Engineer: The target is a luciferase-like domain-containing protein from the Terrabacteria group: MAEPTYPILDPLLHLAYVAAATERLLLATGVLLLPQRNPVVLAKQVASLDVLSGGRFVLGIGVGSVEQEMTAIGVPMAARGARADDYLAAMRALWTGPGPVAHAGRFASFSGVDAHPRPMQKGGPRIVVGGHSPAAFRRAVAHGHGWYGVALDPAAAARCIHGLRRAADEVERPAELGDLEITVTPAERGVLEVGAAPDQPFDKAAVEAFAAAGVDRLVPVMAEITVERPLVSSPSPRAVAERLEALAELVI

The starting binder is a nanobody: EVQLVESGGGLVQPGGSLRLSCAASGFTLEYYMMSWVRQAPGKGLEWIGRIDEDSYLAYNPSLKSLVTISRDNSKNTLYLQMNSLRAEDTATYYCARGPDGEYYDDEFEPAYWGQGTTVTVSS

Modelled complex:
Amino acid sequence: MAEPTYPILDPLLHLAYVAAATERLLLATGVLLLPQRNPVVLAKQVASLDVLSGGRFVLGIGVGSVEQEMTAIGVPMAARGARADDYLAAMRALWTGPGPVAHAGRFASFSGVDAHPRPMQKGGPRIVVGGHSPAAFRRAVAHGHGWYGVALDPAAAARCIHGLRRAADEVERPAELGDLEITVTPAERGVLEVGAAPDQPFDKAAVEAFAAAGVDRLVPVMAEITVERPLVSSPSPRAVAERLEALAELVI
Amino acid sequence: EVQLVESGGGLVQPGGSLRLSCAASGFTLEYYMMSWVRQAPGKGLEWIGRIDEDSYLAYNPSLKSLVTISRDNSKNTLYLQMNSLRAEDTATYYCARGPDGEYYDDEFEPAYWGQGTTVTVSS
């Protein structure tokens, strides 16, 4: 993940701005730490972003592992995976139920909530689970449409995919989730370069190595947004989004 | 302050059994991935197994039939039960926490280590 002191925009606000500047690009969080958010509030934020993006939003989630951060927001570390599962169930109910909705879960309980708007995608956006630990792999298999790996080279991606296959032996995957989609952000910036010339937009050998490992989708690193220039004006989200759309046809 | 203190080592006869303990302080053991690792004299580190925050177990396949990892969350203590010990099991045994953040399944980089407890298997 990014350094704690690196200036990062709120992901949902950032993606709302990008949604206005793009037409075809899928927009994803990578990732929101689900136990750290109120599920009723988040469900509305997600539904709103899905509408604003015209159904292009993908909800990337994780659970967090930093005890100091969890303590600071008053959320216990204990059972954080189960808490995330319960929150996701509550959010799905809010997105799909003819309202008002009641939810009586282990960690979230409410009644009489009629959340609007509904997401544009029926039932809510696709859910992608991040993390490289065995627990994260099990969560992806049990609850996610996809899994998201951060800053991986092809060998590391293959090891994570092996872990995901092991997790599939440990937990049941509901049939309605379909095949698990494997998405990776490459460790090296040169694999998919946002600022690269059109005739050299990616490292073909590296992309082929990711595909051979079992990766379904690569997400480029946004060099102008995420790199070493903390006091310089960032390129506009529109300029970045237009570059990403130009590169989208080159992804696996 | 994170501390891990192993105990229960000592001299044991071949074929014998031993249970090692790892008392954790400064953190709640249940929240983290915890591992046992050993180092035989003159050898590198050998991973024994782990228990994660969801209580799932994984073991080194070559040791799986000989060891059992458990924990007692009320005592904040991790255990390693070893059976049918042989001379090649002579080693210093460590408990370890982590990695705490993002990690890959085969990149074992613990954040914290105990001091170790020595097991000698000898007639």

Where does it sit?

Analyst: Across target loops around Val63, Met77 and His132, and helices bearing Arg80, Arg138, Arg159 and Arg166. All structures and binding effects here are inferred by computation, not observed. Numbering is sequential along each chain, not an antibody scheme.

Engineer: Each mutant alters the binder and is compared with the reference, the best design so far. What does Tyr31Met in CDR1 do?

Analyst: It underperforms in silico. The tyrosine rests against target Glu67, Met77 and Ala78, with a backbone hydrogen bond to Arg80. The mutant cannot be placed reliably, suggesting that this patch suits tyrosine better than a flexible chain.

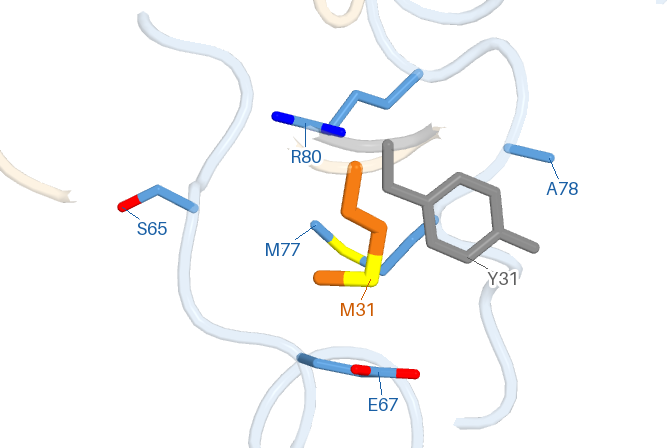
Tyr31Met near target Glu67, Met77 and Arg80, with the old side chain gray, the new orange and target residues blue. Throughout, dashed lines are the polar contacts of just the one model drawn; the text follows the consensus of the predictions, so the two can differ.

Engineer: And Glu53Trp, Tyr103Phe and Asp105Arg together?

Analyst: The modelled interface improves, making this the reference. In CDR2, Trp53 trades a salt bridge with target Arg80 for packing against Val63, Arg80, Gly81 and Ala135. In CDR3, ring 103 moves from target Ser133 and Pro134 to Val31, Gly130, Gly131, His132 and Val150, a largely nonpolar patch that may suit a ring without a hydroxyl. Arg105 only grazes target Arg159. The whole binder shifts, and no mutation can be credited alone.

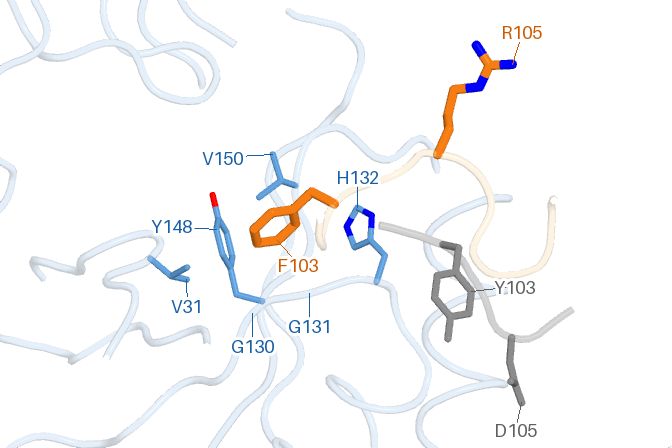
Tyr103Phe and Asp105Arg with target Val31, His132 and Val150, the old binder overlaid on the new pose.

Engineer: What about Tyr31Phe with Phe103His?

Analyst: The pair is expected to hurt badly, leaving no dependable binding arrangement. Position 31 loses its hydroxyl, and the ring against target Val150 becomes more polar. Either could be responsible.

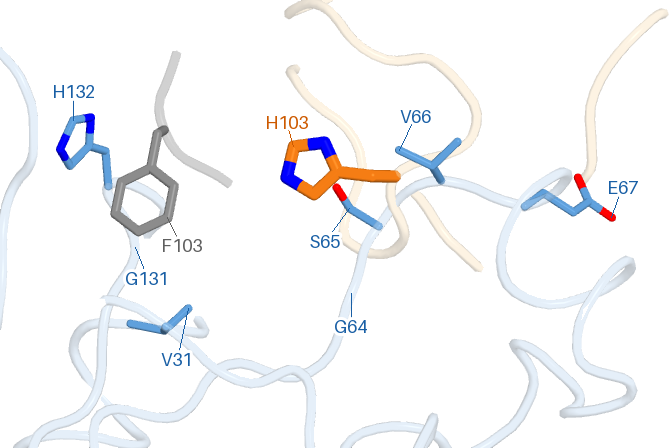
Phe103His overlaid on the reference pose, near target Val31, Gly131 and His132.

Engineer: Asp54Leu, Arg105Lys and Phe108His?

Analyst: The modelled interface deteriorates sharply, and placement becomes uncertain. Leucine cannot keep Asp54's salt bridge to target Arg138, and histidine may not reproduce Phe108's packing against target Arg166. Lysine preserves the charge at 105, but the effects are inseparable.

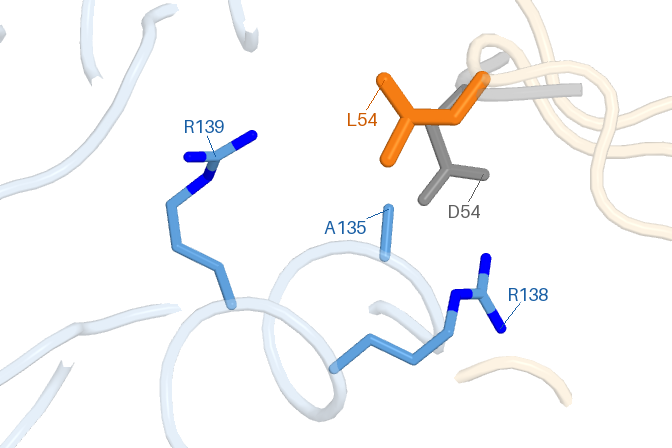
Asp54Leu overlaid on the reference pose, near target Ala135, Arg138 and Arg139.

Engineer: How do Asp54Gly, Tyr104Arg and Glu107Asp fare?

Analyst: They underperform heavily in silico, with no trustworthy fit. Glycine removes the bridge to target Arg138, and aspartate shortens the side chain reaching target Arg166. Replacing Tyr104, which meets target His132 and Ser133, also brings positive charge toward an arginine-rich site, plausibly a poor match.

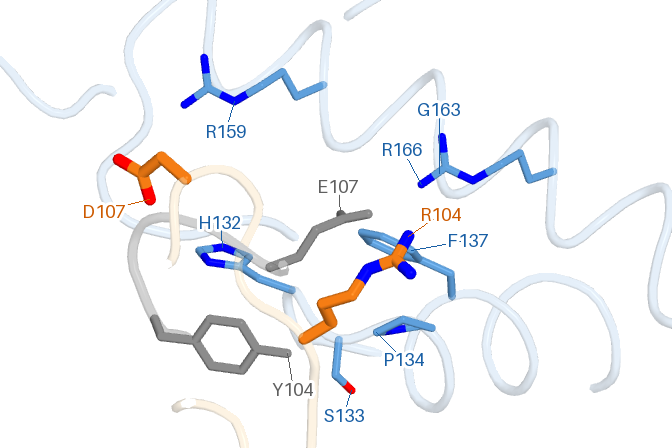
Glu107Asp and Tyr104Arg overlaid on the reference pose, near target His132, Arg159 and Arg166.

Engineer: Tyr31Trp, Phe103Asn and Tyr104Glu?

Analyst: These are expected to hurt greatly. Three aromatics that lie against target loops change at once, one growing and two losing their rings. Packing probably suffers, though no reliable complex emerges to show where.

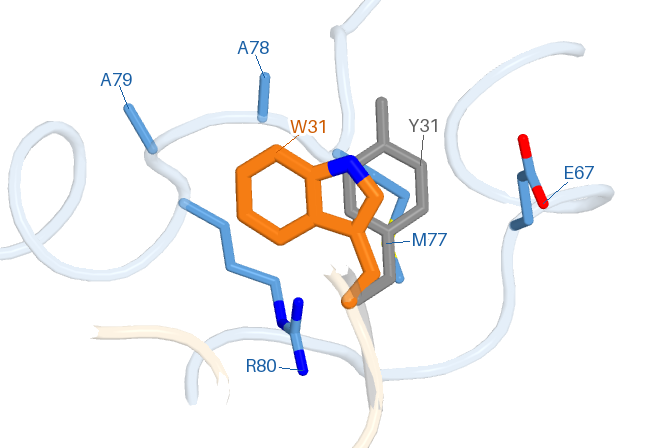
Tyr31Trp overlaid on the reference pose, near target Glu67, Met77 and Ala78.

Engineer: What does Leu57Ile do?

Analyst: It outperforms in silico and becomes the reference. Neither side chain keeps contact with the target, although binder Asp52 now packs against target Pro134. Isoleucine's branching near the backbone might adjust CDR2, but the contacts do not really explain the gain.

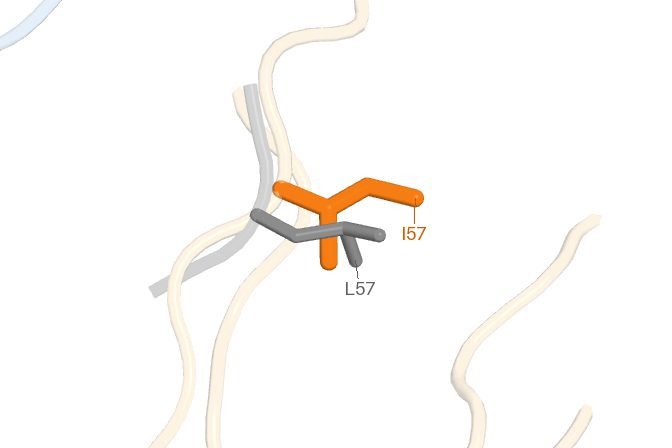
Leu57Ile, with no target residue close enough to draw.

Engineer: And Glu102Asp?

Analyst: The modelled interface deteriorates. Aspartate retains the hydrogen bonds to target His132 and Ser133 and adds a backbone one to Ser65. Shorter reach may matter, but these contacts leave the loss unexplained.

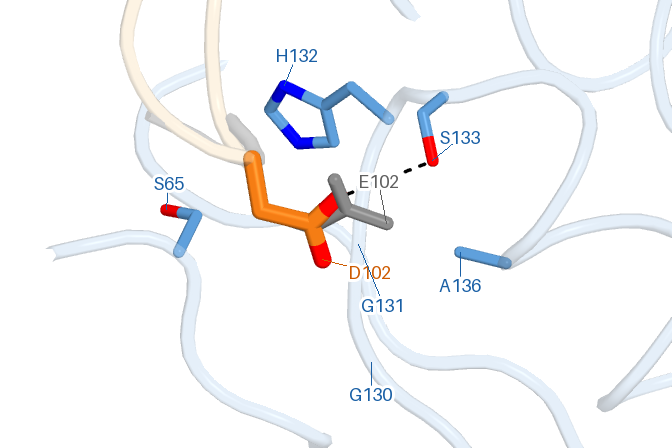
Glu102Asp near target Ser65, His132 and Ser133.

Engineer: Tyr31Trp with Glu107Met?

Analyst: This mutant underperforms severely in silico and finds no convincing position. Tryptophan may be too bulky for Tyr31's place beside target Met77. Glu107 only brushes the target in this reference, yet losing its charge could also contribute.

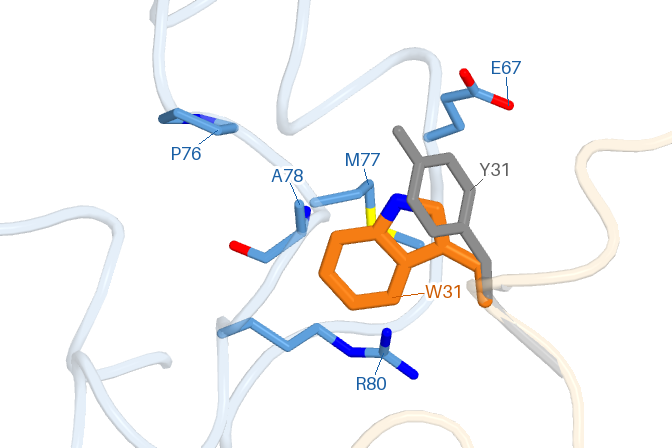
Tyr31Trp overlaid on the reference pose, near target Pro76, Met77 and Arg80.

Engineer: What about reverting with Arg105Asp?

Analyst: That is expected to hurt a great deal. Arg105 merely skims target Asp153, Ala156 and Arg159, yet the mutant has no reliable placement. Such light contacts do not account for it.

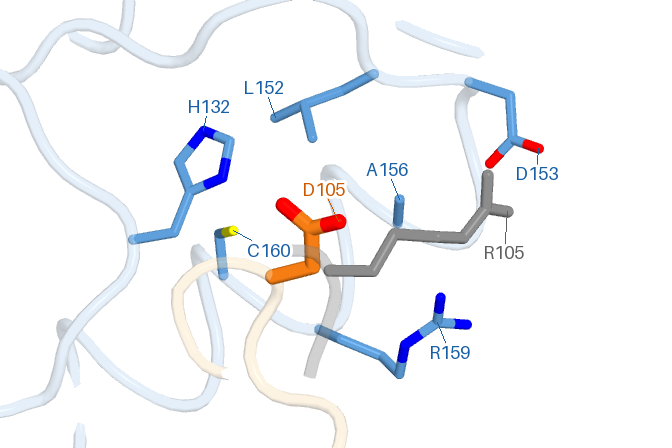
Arg105Asp overlaid on the reference pose, near target Asp153, Ala156 and Arg159.

Engineer: Thr28Tyr?

Analyst: The modelled interface deteriorates drastically. Thr28, in CDR1, hardly reaches target Glu67. A large ring might crowd that edge or reshape the loop, but the mutant's geometry is too uncertain to tell.

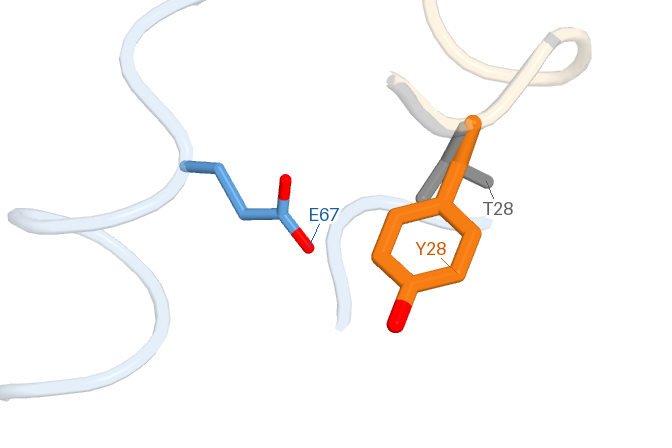
Thr28Tyr overlaid on the reference pose, near target Glu67.

Engineer: Suppose Trp53Glu accompanies Arg105Asp.

Analyst: The mutant performs about the same in silico, so the reference stays. The binder shifts, and its Glu53, Asp54 and Asp105 gain salt bridges to target Arg80, Arg139 and Arg159 respectively, perhaps offsetting lost packing. The cost of Asp105 evidently depends on what occupies position 53.

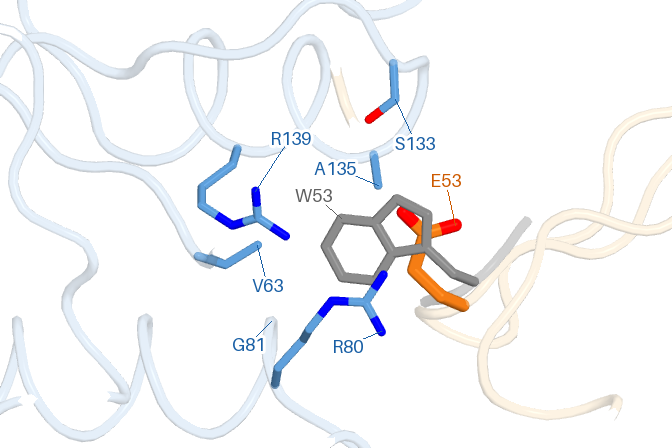
Trp53Glu near target Val63, Arg80 and Arg139.

Engineer: Trp53Gln, Tyr56Asn and Phe103Gln?

Analyst: They underperform by a wide margin in silico. In a shifted pose, Asn56 hydrogen-bonds to target Arg138 but loses Tyr56's packing against target Glu170. Gln53 scarcely meets target Arg80 and Ala135, and Gln103 holds no lasting contact. The amides apparently cannot replace the rings' broad surfaces.

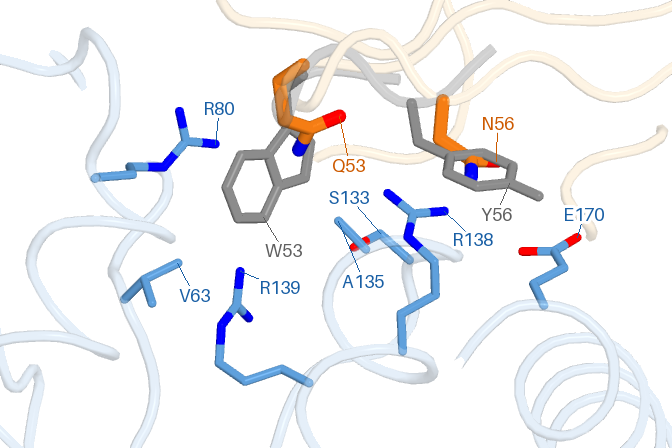
Trp53Gln and Tyr56Asn near target Arg80, Arg138 and Glu170.

Engineer: Tyr31Met, Phe103Leu and Arg105His?

Analyst: The modelled interface deteriorates steeply, with no credible arrangement left. Hydrophobicity alone may not replace flat rings against target Met77 and Gly131, although the change at 105 clouds that reading.

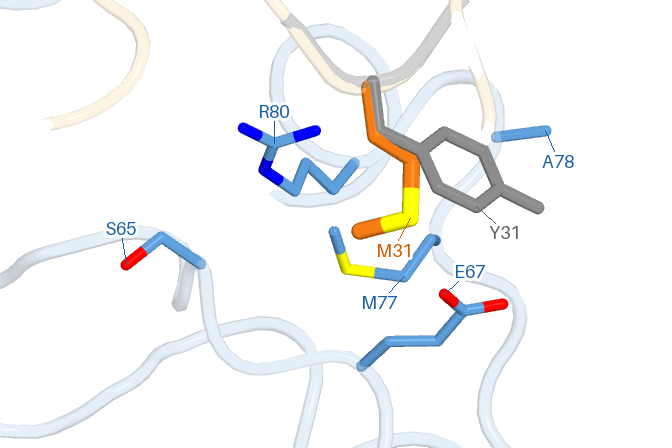
Tyr31Met overlaid on the reference pose, near target Glu67, Met77 and Ala78.

Engineer: Trp53Glu with Tyr56Phe?

Analyst: This pair is expected to help and becomes the reference. Glu53 gives up tryptophan's wider packing and its hydrogen bond to target Ser133, but regains the salt bridge to target Arg80. Phe56 lies against target Arg138 and Glu170, as tyrosine did. Binder Asp54 adds a bridge to target Arg139, and binder Tyr32 a hydrogen bond to target Glu67. Better charge pairing may explain the gain, but neither mutation is isolated.

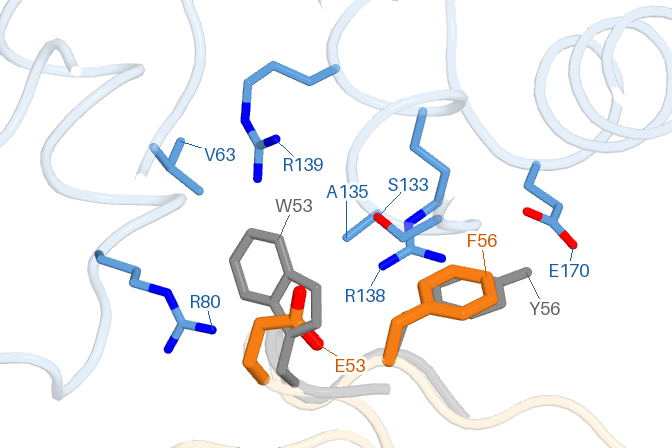
Trp53Glu and Tyr56Phe near target Arg80, Arg138 and Glu170.

Engineer: And Asp54Glu?

Analyst: The modelled interface holds roughly level, so Asp54 stays. Both acids bridge target Arg138 and Arg139, suggesting that charge matters more than length. Glu54 adds packing against target Ala135, while binder Tyr31 loses its packing against target Glu67.

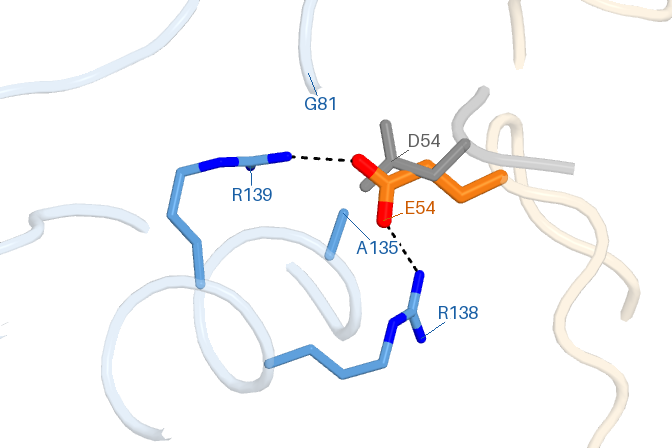
Asp54Glu near target Ala135, Arg138 and Arg139.

Engineer: Which design is best overall?

Analyst: The one carrying Tyr56Phe, Leu57Ile, Tyr103Phe and Asp105Arg, which far outperforms the start in silico and has a confidently predicted interface: EVQLVESGGGLVQPGGSLRLSCAASGFTLEYYMMSWVRQAPGKGLEWIGRIDEDSFIAYNPSLKSLVTISRDNSKNTLYLQMNSLRAEDTATYYCARGPDGEFYRDEFEPAYWGQGTTVTVSS

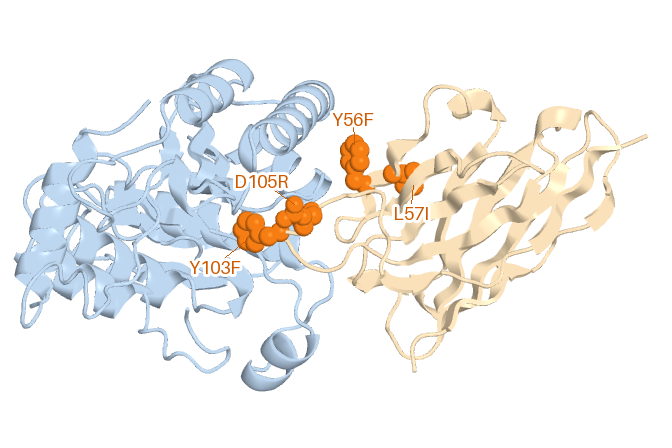
The final complex, target pale blue and binder pale orange, with side chains that differ from the start as orange spheres.

Engineer: So what does this target want from a binder?

Analyst: The predictions favor acids facing its arginines and aromatic rings against its loops. In CDR2, Asp52, Glu53 and either acid at 54 pair with target Arg80, Arg138 and Arg139, while Phe56 packs alongside. In CDR1, Tyr31 covers the target's Met77 patch and Tyr32 bonds to target Glu67. In CDR3, Glu102, Phe103 and Tyr104 hold the target's His132 loop through packing and backbone hydrogen bonds. Ile57 is favored for unclear reasons, and the preference at 105 depends on context.

They disfavor methionine at 31, tyrosine at 28 and a shorter acid at 102. Other replacements for Tyr31, polar or aliphatic residues at 103, charges at 104 and loss of the acid at 54 also look risky, though that evidence comes only from combined mutations.